# Fitting a minibinder to a halobacterial growth inhibitor

How can a small helical protein grip a surface that is partly greasy and partly polar? This site, on a growth inhibitor from Halobacteria, mixes aromatic and aliphatic side chains with threonine hydroxyls and charged arginines. A binder has to cover the nonpolar parts while making up for any water it strips from the polar ones.

The target sequence, possibly one domain of the protein: MTYAQGSIVLVENPYAAGLRPVMIVSNPSRPYQGKQYTVAIVTTTERDEAIRLEADDLTEGAINVHPSFVNPWSVHEFEHTEIDRRVAQVSPDVIRAVANGIARYVEPSP

The starting 73-residue minibinder: GPEAVFERLEEAAAEKAEGDEELEERYEKMIEGIKEKAEEKGIESEEELLEFLLKAAEYWEDDLFDIIEVMMQ

Structure prediction before any mutation:
């Protein structure tokens, strides 16, 4: 079983007690997809650079806190075994917006 | 010690919340969770705790970064 791109999954927080949401941003072409994932952090803090998630932006499931935000500058790796469970799926439009945000921060500097 | 750092952090969080009860509660829960994790990892010095807090802010908790800035003024 493999979590799809755009899944909101719960992982252990390395700096605080409890689980927290992250969004899987990697696609099936990523080496080792399914054993590892590239994710972006989901927070409750609004920043202009974050992608805002509304209830209508979820095609399945729910996130407990609204509004929520995906931070495309905060990208990390998690092993499949570090994921507790999936709680939601974001829309294709959100996937595109987050992917564009990630690309913006890793593309070559002028 | 670590207790003194957390006391300063709690004071800074209260100042940052500016009387917003919802933010105060969120900051209190955040700090409590961080204390619990720091104890699990055996963090016992102020220097080690400050490094841990900066990593937490950098990685997971954008508001924590702002609270640390208030604490460090």
């Amino acid at each position: 079983m493999t979590y799809a791109q755009g899944s909101i999954v719960l992982v252990e927080n390395p700096y605080a007690a409890g689980l927290r949401p992250v969004m899987i941003v990697s696609n099936p072409s990523r080496p080792y997809q399914g054993k590892q994932y590239t994710v972006a952090i989901v927070t409750t803090t609004e920043r202009d650079e974050a992608i805002r998630l509304e209830a209508d932006d979820l095609t399945e499931g729910a996130i407990n806190v609204h509004p929520s935000f995906v931070n495309p500058w905060s990208v990390h790796e998690f092993e499949h075994t570090e994921i507790d469970r999936r709680v939601a799926q974001v829309s294709p439009d959100v996937i595109r917006a987050v992917a564009n945000g990630i690309a913006r921060y890793v593309e070559p500097s002028p | 010690g670590p207790e003194a750092v957390f006391e300063r952090l709690e004071e800074a969080a209260a100042e940052k919340a500016e009387g917003d009860e919802e933010l105060e509660e969120r900051y209190e829960k955040m700090i409590e969770g961080i204390k619990e994790k720091a104890e699990e990892k055996g963090i016992e010095s102020e220097e080690e705790l400050l490094e841990f807090l900066l990593k937490a802010a950098e990685y997971w908790e954008d508001d924590l970064f702002d609270i640390i800035e208030v604490m460090m003024q």

All structures and binding effects described here are computed, not measured. Each trial mutates the parent sequence, meaning the best design so far, and is compared with it. Mutations are always in the binder.

## Trial 1: E36D and K37Q

Q: In the binder's second helix, E36 rests against target A17, and K37 against target P14, Y15 and A16. What do E36D and K37Q do together?

A: They are predicted to destabilize the complex and are dropped. The model finds no reliable placement for the binder. Shorter side chains may cover this target loop less well, but neither mutation can be singled out.

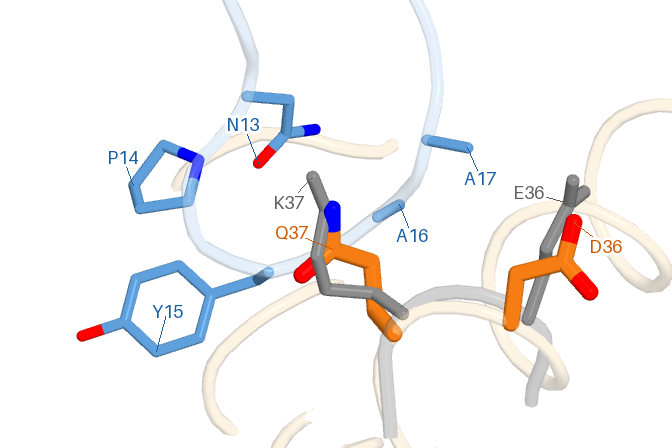
E36D and K37Q near target P14, Y15, A16 and A17, with old side chains gray, new ones orange and target residues blue. Dashes in these pictures mark polar contacts in a single prediction; some don't hold up in repeat predictions, and the text doesn't count them.

## Trial 2: E61M

Q: Binder loop residue E61 forms a salt bridge with target R20. How does the uncharged E61M fare?

A: Predicted binding is about the same, so the parent sequence stays. M61 lies against target A16, and binder W60 loses touch with target V22. The new nonpolar contact may offset the missing salt bridge.

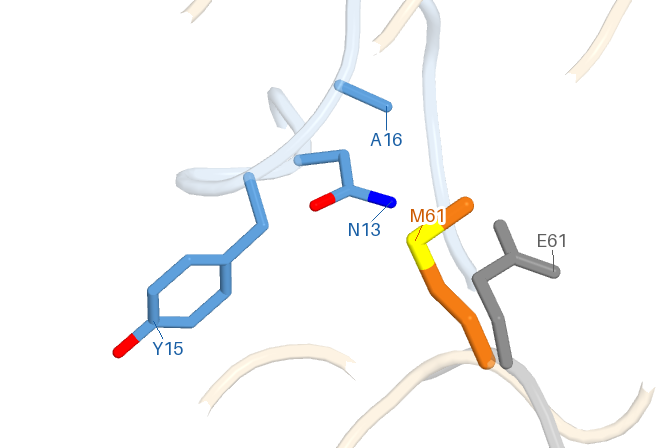
E61M near target N13, Y15 and A16, with the old binder overlaid on the new pose.

## Trial 3: W60F

Q: W60, in the binder's third helix, touches target N13, P14, Y15, R20, V22, I41 and F78. What follows from W60F?

A: The modelled interaction gets stronger, and W60F enters the parent sequence. F60 keeps only target N13, P14, R20 and I41. The smaller ring perhaps fits with less strain, a reminder that broader contact need not mean better contact.

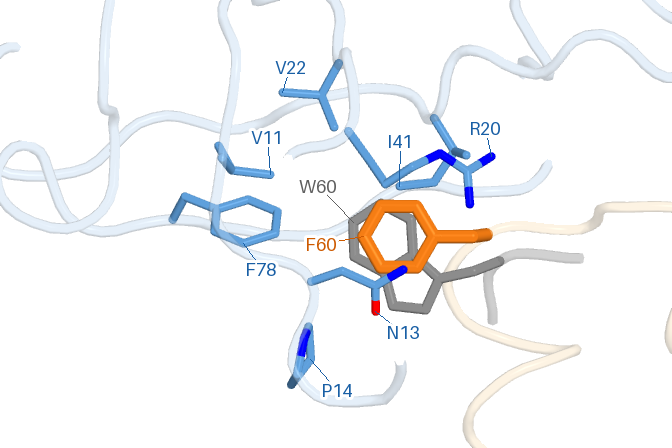
W60F among target N13, P14, R20, V22, I41 and F78.

## Trial 4: I34Y and A56V

Q: Binder I34, in the second helix, grazes target Y15 and A16, while A56, in the third, sits against Y15. What happens with I34Y and A56V?

A: The result is a large predicted loss, and both are discarded. No dependable binding pose emerges. Extra bulk could crowd target Y15 or disturb the binder's helices, though either mutation might be responsible.

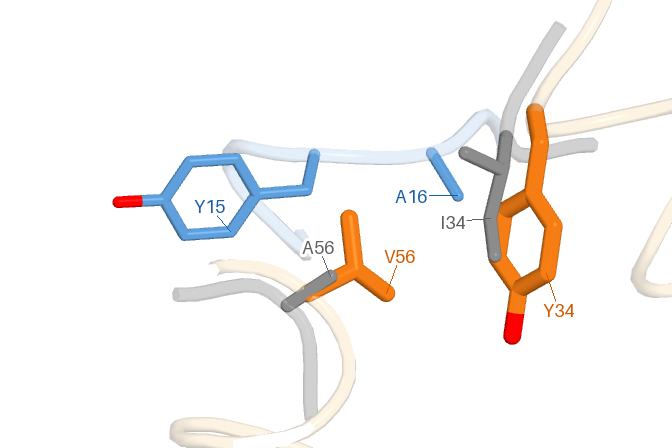
I34Y and A56V beside target Y15 and A16.

## Trial 5: Y59R

Q: Y59, in the binder's third helix, lies against target P14, Y15 and H76. What is the effect of Y59R?

A: It is predicted to diminish binding and is not kept. R59 still touches Y15 and H76 and hydrogen-bonds to H76, but loses P14. A flexible, charged chain probably suits this patch of rings less well than an aromatic one.

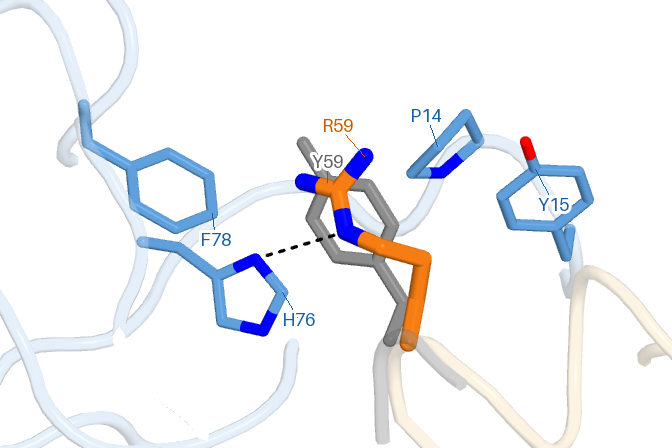
Y59R with target P14, Y15, H76 and F78.

## Trial 6: K55E and E61D

Q: Binder K55, in the third helix, leans on target Y15, while loop residue E61 has no lasting target contact in the current parent sequence. What do K55E and E61D bring?

A: They bring a large predicted gain, and both are carried forward. E55 still leans on Y15. D61 touches and hydrogen-bonds to target T45 and forms a salt bridge with target R47. Binder D62 gains a hydrogen bond to the backbone of target T44, Y59 reaches target I41, and F60 exchanges target P14 and I41 for Y15.

The shorter aspartate plausibly holds its charge where this polar loop can use it, but the credit belongs to the pair.

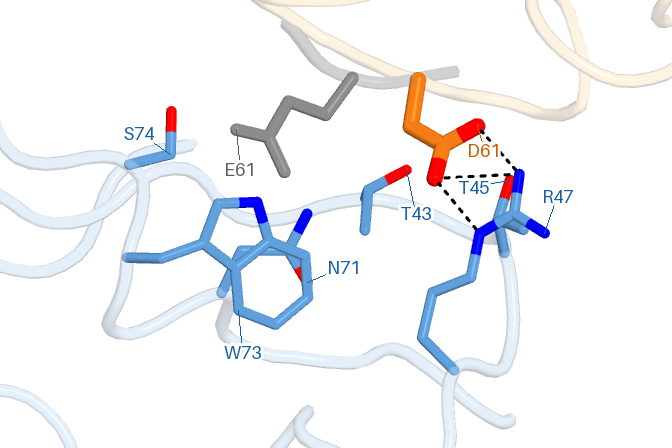
E61D near target T43, T45 and R47.

## Trial 7: L53M and D66E

Q: Binder L53, in the third helix, has no regular target contact, and D66, in the fourth, forms a salt bridge with target R47. How do L53M and D66E perform?

A: This variant is far less likely to bind, by the model, and is set aside. Neither new residue holds a target contact, and binder D62 loses hydrogen bonds to target T44 and T45. The longer acid may misalign the polar network, or M53 may alter the binder's internal packing.

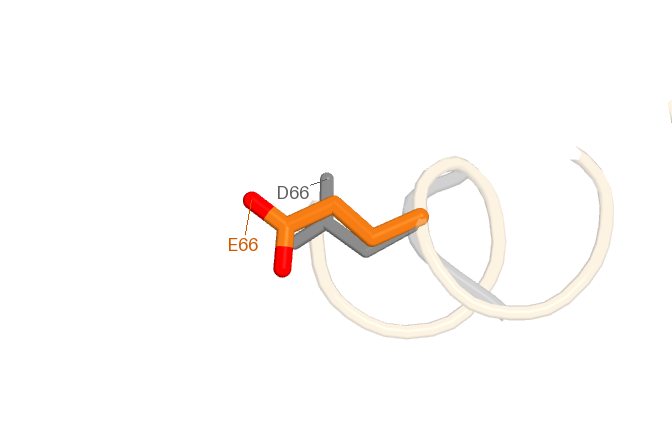
D66E, with the old binder overlaid on the new pose and no target residue close enough to draw.

## Trial 8: F60Y and D63G

Q: Binder F60 touches target N13, Y15 and R20, and its backbone hydrogen-bonds to target T43. Loop residue D63 bonds to target T45 through both backbone and side chain. What comes of F60Y and D63G?

A: The modelled interaction gets much weaker, so neither is retained. Y60 keeps N13 and R20 but loses Y15 and T43, and G63 keeps only the backbone bond. Binder D61 gains a backbone bond to T45 as D62 loses its own. An awkwardly placed hydroxyl, a looser loop or both could be the cause.

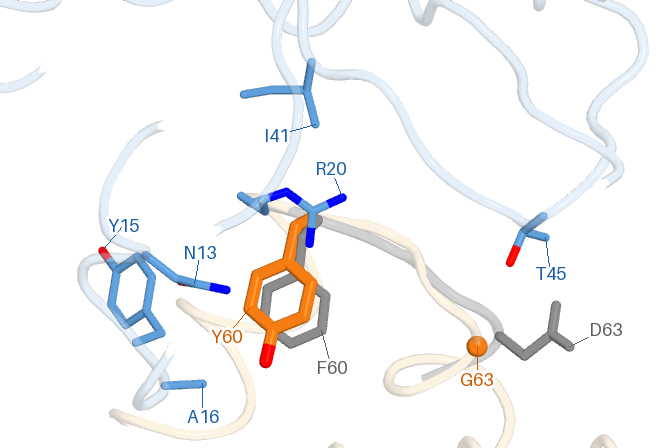
F60Y and D63G with target N13, Y15, R20 and T45.

## Trial 9: Y59F

Q: Binder Y59 now touches target P14, Y15, I41 and H76. What does Y59F, which removes its hydroxyl, do?

A: It is predicted to stabilize the complex and joins the parent sequence. F59 keeps those partners and adds target R20 and F78. A nonpolar ring probably settles into this patch more easily than either tyrosine or arginine.

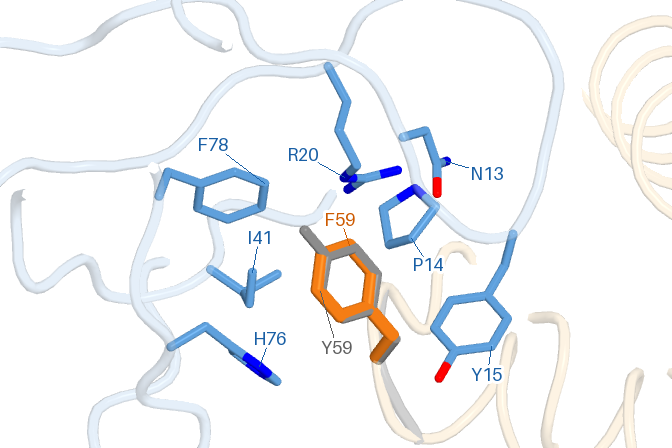
Y59F among target P14, Y15, R20, I41, H76 and F78.

## Trial 10: P2V

Q: P2, at the start of the binder's first helix, makes no steady contact with the target. Does P2V matter?

A: Predicted binding barely moves, and the mutation is left behind. V2 also stays clear of the target. A salt bridge appears between binder K37 and target E12, without evident benefit.

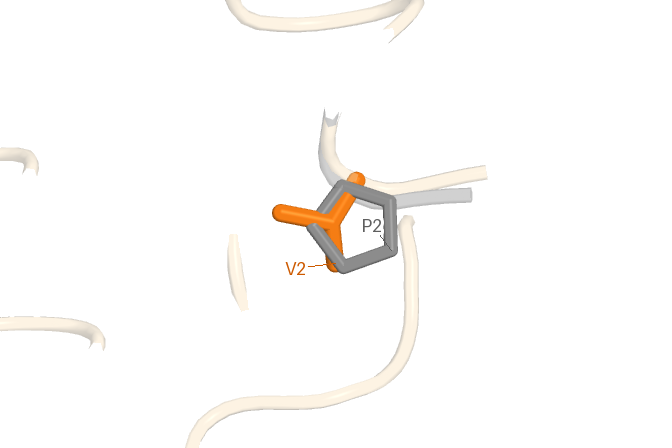
P2V, with no target residue close enough to draw.

## Trial 11: I34V

Q: Binder I34 only brushes target Y15 and A16. What is the effect of I34V alone?

A: The model predicts a large loss, and I34 stays. V34 brushes the same residues, so the contacts do not explain the result. Isoleucine's extra carbon may help support the binder's helices around target Y15.

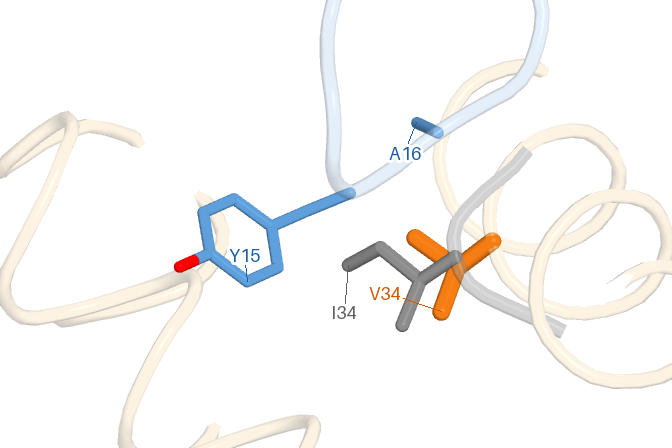
I34V beside target Y15 and A16.

## Trial 12: K16A

Q: Binder K16, in the first helix, has no persistent target contact. How does K16A fare?

A: It is predicted to destabilize the complex and is dropped. The new alanine makes no contact either. Binder F59 gains target N13 and F60 gains a backbone hydrogen bond to target R20, while D61 loses its hydrogen bond to target T45. Any effect is presumably indirect.

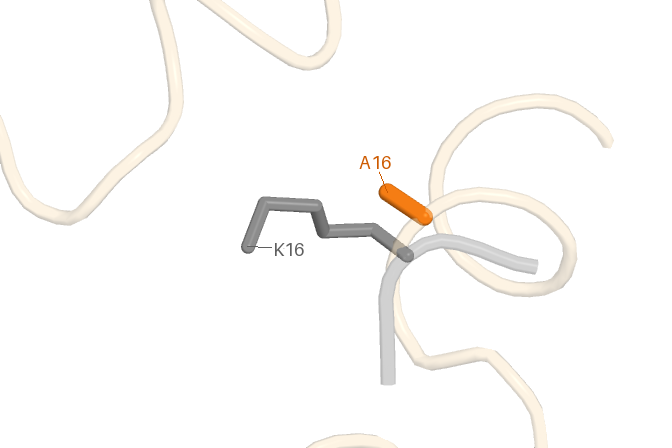
Binder K16A, with no target residue near enough to show.

## Trial 13: E44T

Q: Binder E44 sits in a loop without regular target contact. What does E44T change?

A: The modelled interaction is essentially unchanged, and the parent sequence stands. The threonine also makes no contact, which probably explains the tolerance.

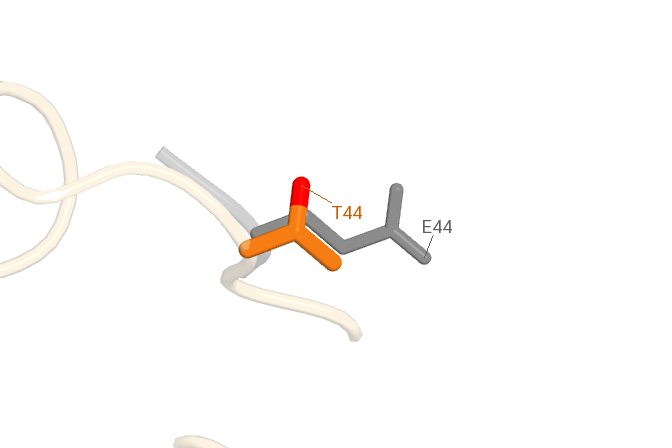
Binder E44T, with no target residue within drawing range.

## Trial 14: E28Q and E36Q

Q: In the binder's second helix, E28 has no steady target partner and E36 rests on target A17. What happens when E28Q and E36Q remove their charges?

A: There is no clear predicted gain or loss, and neither is adopted. Q28 remains without a partner and Q36 still rests on A17, suggesting that this contact does not need a charge.

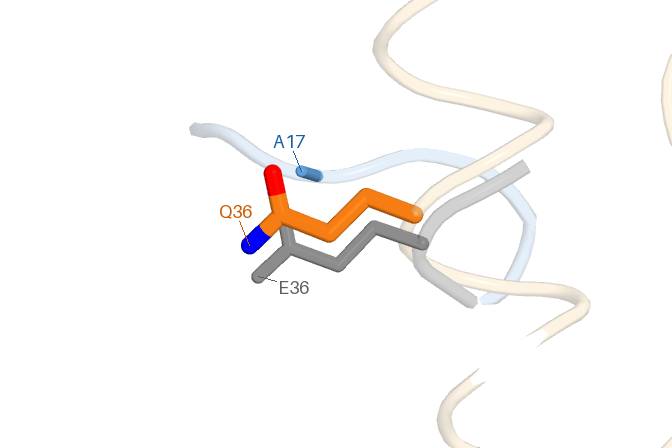
E36Q beside target A17.

## Trial 15: I34V and D63S

Q: Binder I34 skims target Y15 and A16, and D63 hydrogen-bonds to target T45. What results from combining I34V with D63S?

A: The pair is predicted to diminish binding and is not kept. V34 skims the same residues and S63 preserves the backbone and side-chain bonds to T45, though binder D61 loses its hydrogen bond there. Since I34V alone gives a larger predicted loss, it is the likelier cause, and serine may be acceptable at 63.

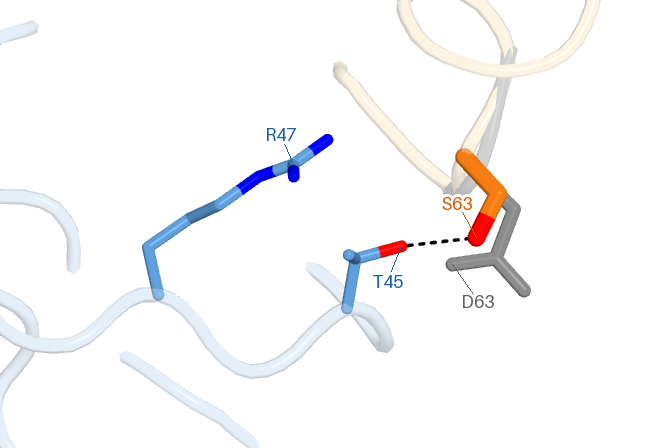
D63S near target T45 and R47.

## Trial 16: F65P

Q: F65, in the binder's fourth helix, lightly touches target R47. What does F65P do?

A: The variant is about as likely to bind, by the model, so F65 remains. P65 keeps the same glancing contact. Proline often disrupts helices, but may be tolerated this near the start of one.

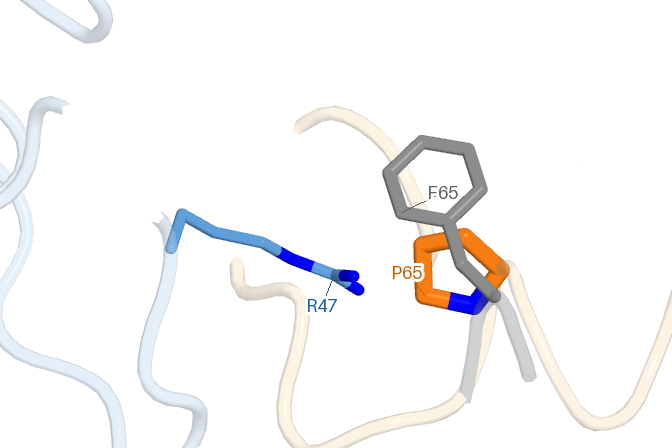
Binder F65P beside target R47.

## The resulting design

The best design carries K55E, Y59F, W60F and E61D. It shows a large predicted gain over the start, and the model is confident about its interface.

Its sequence: GPEAVFERLEEAAAEKAEGDEELEERYEKMIEGIKEKAEEKGIESEEELLEFLLEAAEFFDDDLFDIIEVMMQ

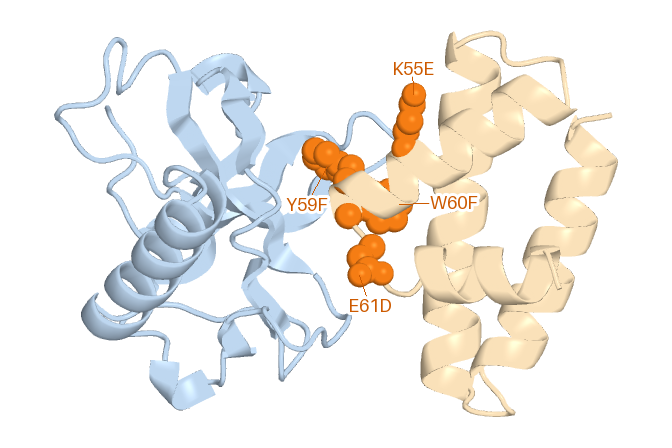
The whole final complex, with the target pale blue, the binder pale orange and side chains that differ from the start as orange spheres.

## What this target wants

The predictions favor phenylalanine at binder positions 59 and 60. F59 covers target P14, Y15, R20, I41, H76 and F78, while F60 meets N13, Y15 and R20. Tyrosine or arginine at 59 and tryptophan at 60 do less well, and tyrosine at 60 is tested only within an unfavorable pair.

Binder K37, F52, E55 and A56 surround target Y15, while the backbone of binder G33 hydrogen-bonds to that of target A17. Position 36 appears to accept glutamate or glutamine. The model favors keeping I34, despite its light contact, and K16, which has none. It disfavors the shortened pair at 36 and 37 and the enlarged pair at 34 and 56.

On the polar side, the predictions favor short acidic side chains. Binder D61 and D66 pair with target R47, and D62 with target R20, while D61, D62 and D63 hydrogen-bond along target T43 to T45. Glycine at 63 and glutamate at 66 warrant caution, although each comes with a second mutation. Overall, the model prefers compact nonpolar rings on the greasy patch, with aspartates beside them to meet the threonines and arginines.